# Side-chain edits in a minibinder against a DUF2914 domain-containing protein

The target is a DUF2914 domain-containing protein from Streptosporangiales.

Target sequence: MPEVRGTGRGLQAWGLMMTRERYPPLRAGQDLKIVWRVTGSGPLRLTAFDPGGAEHDVVWGPEAHGGSSFKRPGDEWGAGYRLGEPGCWRLRLARGAATADVWLRVAT

Starting binder sequence: QSLYEQLYYLFAFAFAEGDKMVKAFDKIAKEVLPKEVAEEISKKLKKGDLDAEKIAKLIISKVDEKIILKFLKKIMDELYDRIEKRMKKQ

Predicted structure:
Amino acid sequence: MPEVRGTGRGLQAWGLMMTRERYPPLRAGQDLKIVWRVTGSGPLRLTAFDPGGAEHDVVWGPEAHGGSSFKRPGDEWGAGYRLGEPGCWRLRLARGAATADVWLRVAT
Amino acid sequence: QSLYEQLYYLFAFAFAEGDKMVKAFDKIAKEVLPKEVAEEISKKLKKGDLDAEKIAKLIISKVDEKIILKFLKKIMDELYDRIEKRMKKQ
Repeated sequence: MPEVRGTGRGLQAWGLMMTRERYPPLRAGQDLKIVWRVTGSGPLRLTAFDPGGAEHDVVWGPEAHGGSSFKRPGDEWGAGYRLGEPGCWRLRLARGAATADVWLRVAT
Repeated sequence: QSLYEQLYYLFAFAFAEGDKMVKAFDKIAKEVLPKEVAEEISKKLKKGDLDAEKIAKLIISKVDEKIILKFLKKIMDELYDRIEKRMKKQ
């Protein structure tokens, strides 16, 4: 189960990615759950930008988790994604003005 | 990725899924793992001690690799099924 790390300003983020099929690569249309650890406080916003730059909502979430054994700073959240286009996607996490991005390559 | 790391991340993910997955974890542990190990894990889960690192270390130290791989697969299958059901509801 791969771990990814966000890059940005004022926000640190780590994600555990889970899908039934082998990773890498992610495949277009594949069901994807990510468990995020995110620093800061307040409501978390999650957006997926497709290879063309269009915004997509998460399938579900963000859902706050209680009690966690995933050892990274911050609080824990779960979300479901479906990345429908092949190419480079940008997953954005935002809390107030603070943001972090994770880039994921998606294969056909 | 070492076997320990596979167990650690899988358990962390499973415990984050929610109470129903924790109960499934307990049931699968009792079905697959040696009785003494499964009971020790069950006691931790009942106390709300959802420490994936501690549980993974316990299993690595006391359980034969063949049984560990069987347990890992059953937990993975249960977790994937729950994730897929959630995705279809949306």

The structures and binding effects described here may be plausible, but all are computed and none is measured.

1. Is F13M/Y80F likely to strengthen binding of the starting binder? Result: Yes, a large gain is predicted. In binder helix 1, Phe13 touches target Met1, Leu16, Met18, Lys33 and Val35, whereas the slimmer Met13 keeps only Leu16 and Met18. In helix 5, Phe80 gives up tyrosine's hydrogen bond to the target's Thr19 backbone, still lies against Thr19 and Arg20, and adds Met18. A better nonpolar fit around Met18 may be responsible, though this variant cannot divide the credit. It becomes the parent sequence, the best design so far, on which further edits are made and judged.

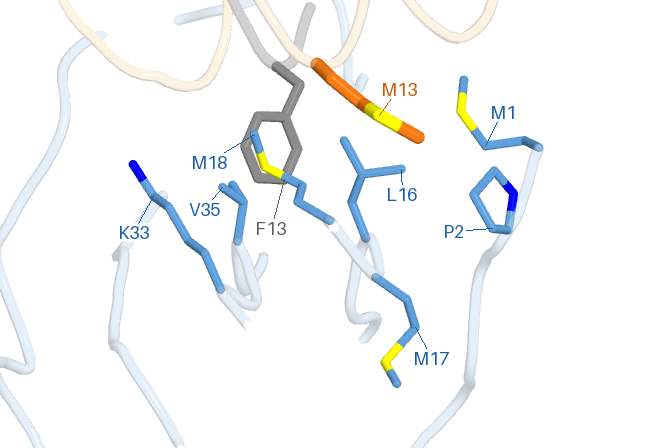
F13M near target Met1, Leu16, Met18, Lys33 and Val35, with the old side chain gray, the new one orange and target residues blue. Throughout, dashed lines are the polar contacts of just the one model drawn; a bond that most other predictions lack is treated as absent in the text.

2. For the E17W/D81E variant, in which direction does binding move, if at all? Result: Steeply downward, by prediction. In the parent sequence, binder Glu17 forms a salt bridge with target Lys33, and binder Asp81 with target Arg20. The variant cannot be placed reliably on the target. Because D81E retains its charge, E17W is the likelier cause.

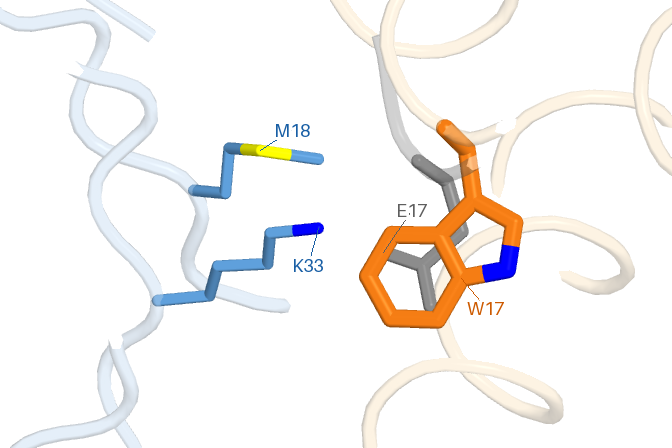
E17W beside target Met18 and Lys33.

3. Does the Q90N variant enhance binding? Result: No, predicted binding is essentially unaltered. At the binder's tail, the shorter Asn90 rests against target Val59 and Trp60 as Gln90 does, suggesting that either amide fits. The parent sequence keeps Gln90.

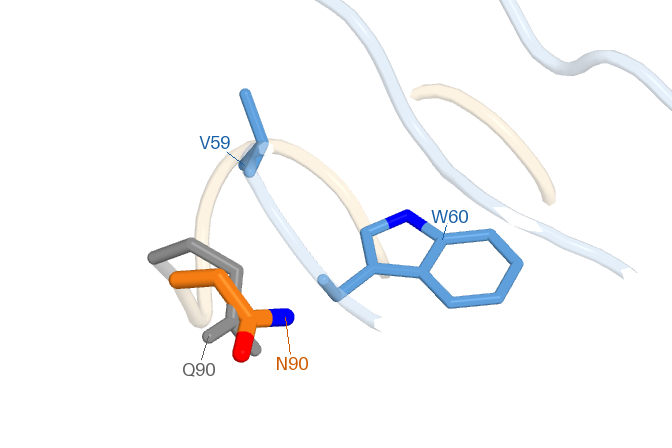
Q90N beside target Val59 and Trp60.

4. After F80L/I83A, how well does this binder bind? Result: Probably far less well than before. Binder Phe80 and Ile83 both cover target Met18, and Ile83 also meets target Lys33. With both made smaller, no dependable bound arrangement emerges. Lost hydrophobic surface is a reasonable explanation, but neither edit is isolated.

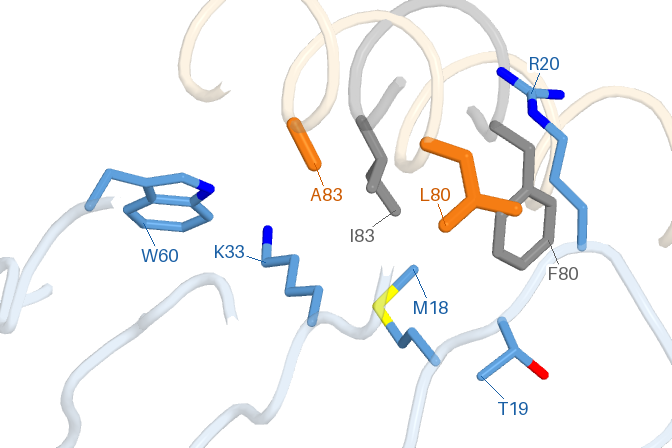
F80L/I83A among target Met18, Thr19, Arg20, Lys33 and Trp60.

5. Does F80Q raise, lower or preserve binding? Result: It lowers predicted binding sharply. Binder Gln80 still touches target Met18 and Arg20, and forms hydrogen bonds to Arg20 and the Thr19 backbone. These bonds apparently cannot replace the ring's broad packing, perhaps because an amide must shed water to make them.

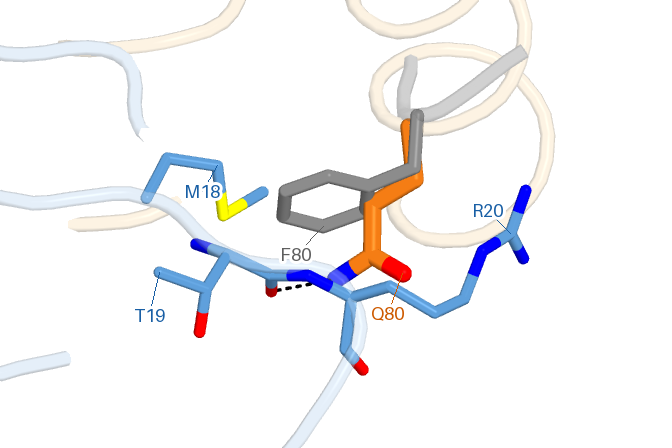
F80Q beside target Met18, Thr19 and Arg20.

6. Is F80Y likely to strengthen binding? Result: No, it is expected to weaken it. Binder Tyr80 matches phenylalanine's contacts with target Met18, Thr19 and Arg20 and restores the hydrogen bond to the Thr19 backbone. Accommodating the hydroxyl may cost more than that bond returns. This lone reversal indicates that Y80F contributes to the gain in variant 1.

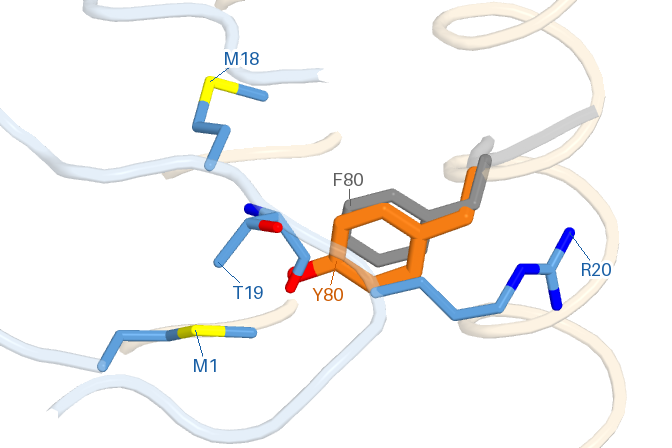
F80Y with target Met1, Met18, Thr19 and Arg20.

7. For the E17F variant, what is the direction of any change in binding? Result: Downward: modelled binding deteriorates greatly. Binder Glu17 holds target Lys33 through a salt bridge, packing and a backbone hydrogen bond, while Phe17 yields no trustworthy model of the complex. Together with variant 2, this suggests that a bulky, uncharged ring cannot stand in for the acid.

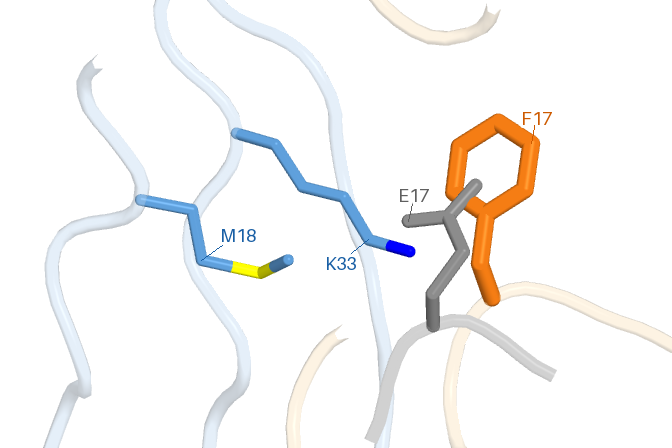
E17F beside target Met18 and Lys33.

8. Does the D51Q/F80I variant enhance binding? Result: No, it greatly reduces predicted binding. Asp51, in a binder loop, has no persistent partner, and Gln51 only grazes target Ser68. Binder Ile80 keeps target Met18 and Arg20 but loses Thr19, and the salt bridge from binder Asp77 to Arg20 disappears. These losses point toward F80I, although D51Q may contribute.

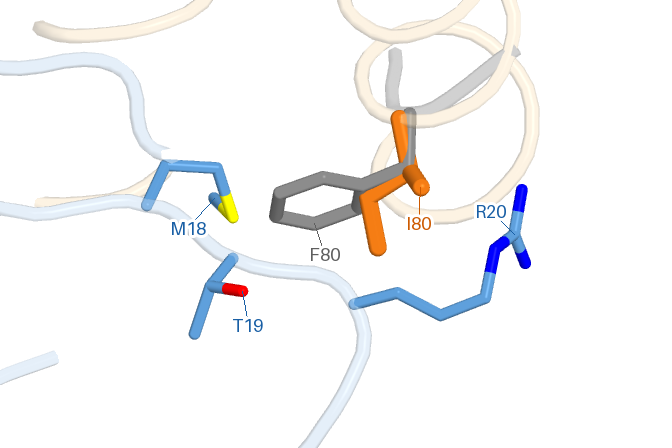
F80I beside target Met18, Thr19 and Arg20.

9. After A12I, how well does this binder bind? Result: Far better than before, by prediction. In binder helix 1, Ala12 reaches only target Met1, whereas Ile12 also reaches Leu16, Ser69 and Phe70. The larger branched side chain seems to fill a mostly hydrophobic space that a methyl group leaves open. This variant, carrying A12I/F13M/Y80F, becomes the parent sequence.

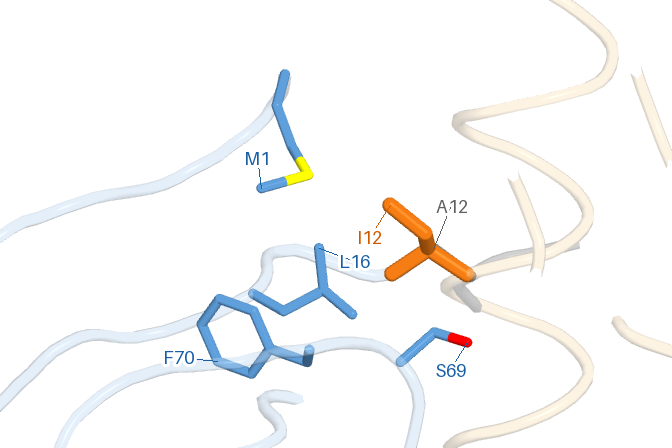
A12I among target Met1, Leu16, Ser69 and Phe70.

10. Does M13F/Q90F raise, lower or preserve binding? Result: It lowers computed binding substantially. Binder Phe13 adds target Met17, Lys33 and Val35 to methionine's contacts, while binder Phe90 touches target Val59 as glutamine does. However, binder Tyr9 loses its hydrogen bond to target Met1, and binder Ile12 its contact there. The ring at position 13 may displace helix 1, but Q90F cannot be excluded.

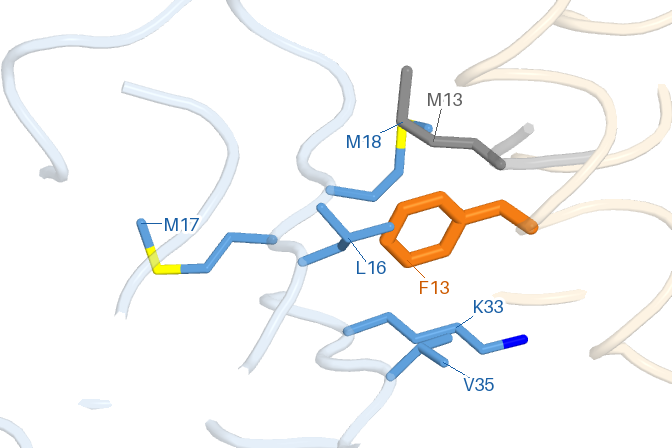
M13F among target Leu16, Met17, Met18, Lys33 and Val35.

11. Is F80E/E84F likely to strengthen binding? Result: No, a large loss is predicted. Binder Glu80 touches only target Arg20, giving up Met18 and Thr19. Binder Phe84 spreads across target Met18, Thr19, Arg20, Asp31 and Leu32, but Arg20 loses its salt bridges to binder Glu84 and Asp77. The ring and the acid apparently cannot trade places along the helix.

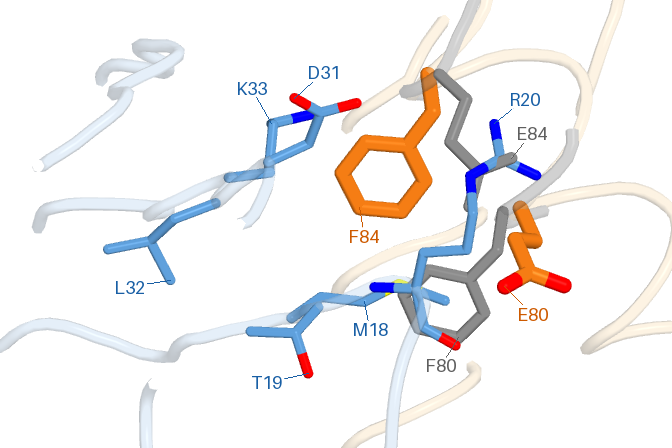
F80E/E84F among target Met18, Thr19, Arg20, Asp31 and Leu32.

12. For the L50K variant, which way does binding shift, if at all? Result: Downward, and by a wide predicted margin. Binder Leu50 makes a backbone hydrogen bond to target Ser69, which lysine scarcely reaches. Elsewhere, binder Ile12 leaves target Met1 and binder Leu79 leaves target Met18. Since lysine has the same backbone atoms, leucine's side chain may help position this binder loop.

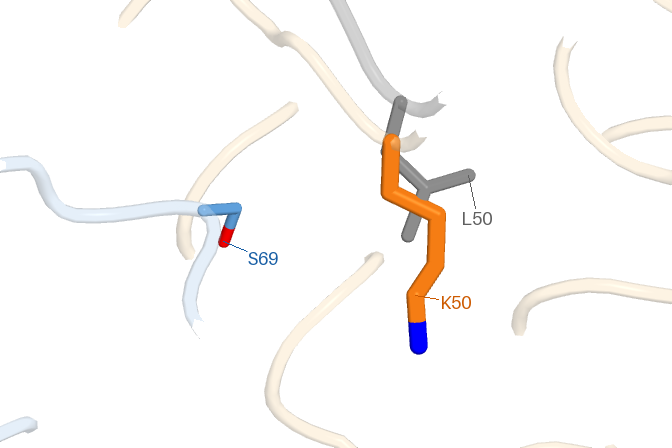
L50K beside target Ser69.

13. Does the E84A variant enhance binding? Result: No, it is expected to reduce binding greatly. Binder Glu84 pairs with target Arg20 while lying against the like-charged Asp31. Alanine removes that possible repulsion, but it forfeits the salt bridge and only brushes Asp31. The bridge and packing appear to outweigh the cost of neighboring acids.

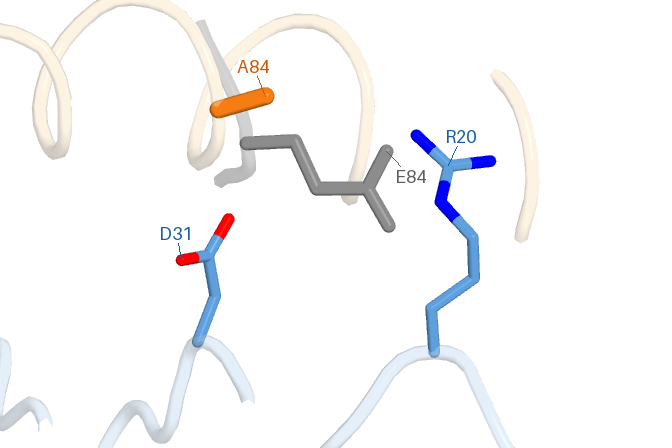
E84A beside target Arg20 and Asp31.

14. After M13K/R86K, how well does this binder bind? Result: Probably less well than before. Binder Lys13 keeps target Met18 and bonds to the Thr19 backbone but loses Leu16, while binder Ile12 loses target Phe70. Binder Lys86 retains arginine's contacts with target Trp60 and Glu63. A charge may suit the nonpolar patch at position 13 poorly, though the two effects are not separated.

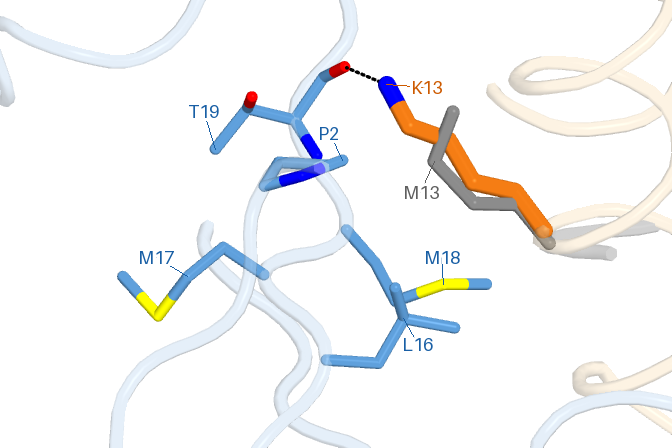
M13K among target Pro2, Leu16, Met17, Met18 and Thr19.

15. Does R86K alone raise, lower or preserve binding? Result: It lowers predicted binding sharply. Like arginine, binder Lys86 lies on target Trp60 and forms a salt bridge with Glu63, so local contacts do not explain the drop. More distant losses may matter: binder Tyr9 and Ile12 lose interactions with target Met1, and binder Leu79 with target Met18. Why variant 14 suffers less is unclear.

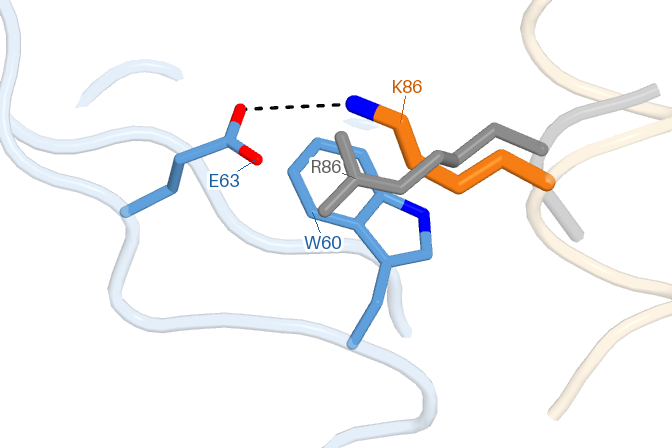
R86K beside target Trp60 and Glu63.

16. Is L50F/F80H likely to strengthen binding? Result: No, it is predicted to weaken it greatly. Binder Phe50 touches target Gly67 in place of the backbone bond to Ser69. The smaller, more polar binder His80 keeps target Met18 and Arg20 but loses Thr19, and binder Asp77 no longer pairs with Arg20. Either edit could account for the decline.

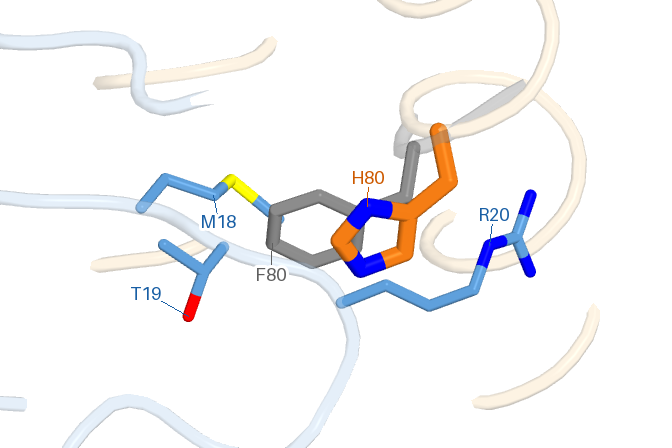
F80H beside target Met18, Thr19 and Arg20.

17. For the M76F/L79K variant, what is the direction of any change in binding? Result: Downward: computed binding deteriorates steeply. Binder Met76 only skims target Arg20, whereas Phe76 settles against both Met18 and Arg20. Binder Lys79 keeps leucine's contact with Met18 but brings a positive charge near target Lys33, which loses its salt bridge to binder Glu17. That disturbance may outweigh any added packing.

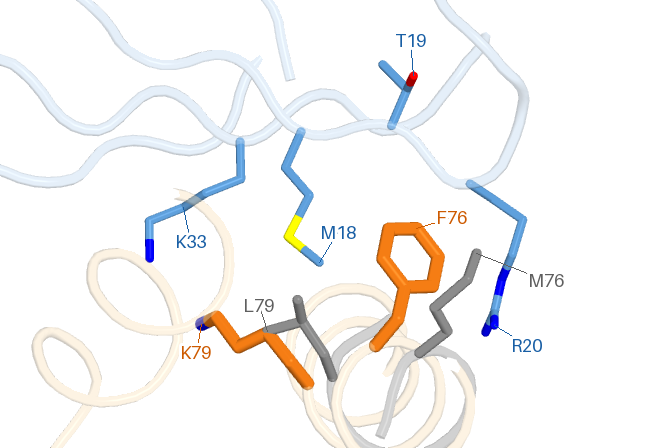
M76F/L79K among target Met18, Thr19, Arg20 and Lys33.

18. Does the F80Y/D81N variant enhance binding? Result: No, modelled binding is much reduced. Binder Tyr80 again bonds to the target's Thr19 backbone, while binder Asn81 replaces a salt bridge to target Arg20 with a hydrogen bond. The drop exceeds that of F80Y alone, suggesting that the charge matters, although variant 6 has a different parent sequence.

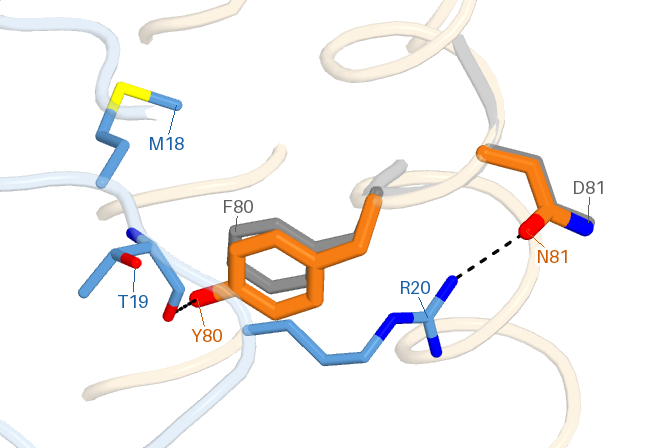
F80Y/D81N beside target Met18, Thr19 and Arg20.

19. After R86D, how well does this binder bind? Result: Less well than before, by prediction. Binder Asp86 still touches target Trp60 but loses the salt bridge to Glu63. Charge cannot be the whole explanation, because lysine keeps that bridge and fares worse. Arginine's reach or flat guanidinium group may be what suits this site.

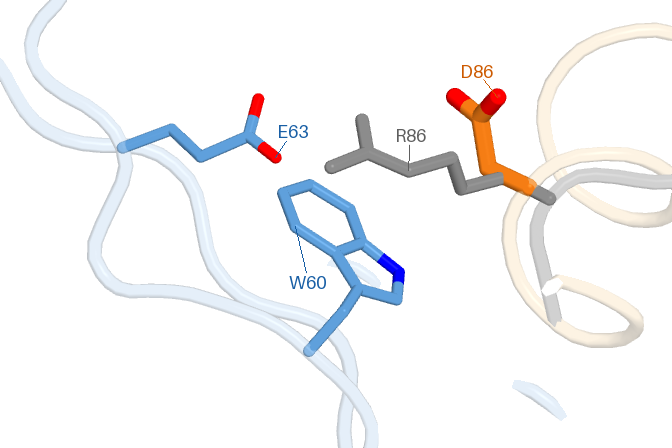
R86D beside target Trp60 and Glu63.

The best design overall is variant 9, which carries A12I/F13M/Y80F and is predicted to bind far better than the starting binder, with a confidently modelled interface.

Final binder sequence: QSLYEQLYYLFIMAFAEGDKMVKAFDKIAKEVLPKEVAEEISKKLKKGDLDAEKIAKLIISKVDEKIILKFLKKIMDELFDRIEKRMKKQ

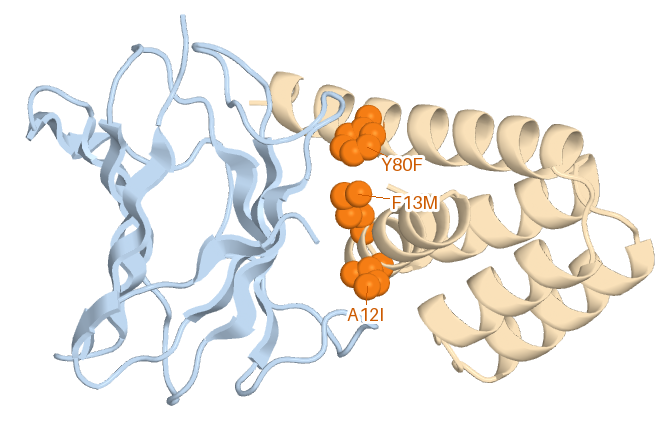
The whole final complex, with the target pale blue, the binder pale orange and the A12I/F13M/Y80F side chains as orange spheres.

Against this target, the predictions favor well-fitted nonpolar side chains on binder helices 1 and 5. The clearest cases are isoleucine at position 12, against target Met1, Leu16 and Phe70, and phenylalanine at 80, against target Met18, Thr19 and Arg20. Binder Met13, Leu79 and Ile83 also surround target Met18, though they are tested only in paired edits.

Around this core, the predictions favor binder Glu17 opposite target Lys33, binder Glu84 and probably Asp81 opposite target Arg20, and specifically arginine at binder position 86, by target Trp60 and Glu63. They also favor keeping binder Leu50 near target Ser69, while the binder's tail accepts glutamine or asparagine at 90. They disfavor polar replacements at 80, aromatic rings at 17, removal of the acids facing target Arg20 and, less certainly, lysine at 13 or 79. An added contact or hydrogen bond is no assurance of better predicted binding, especially when existing packing or salt bridges are lost in exchange.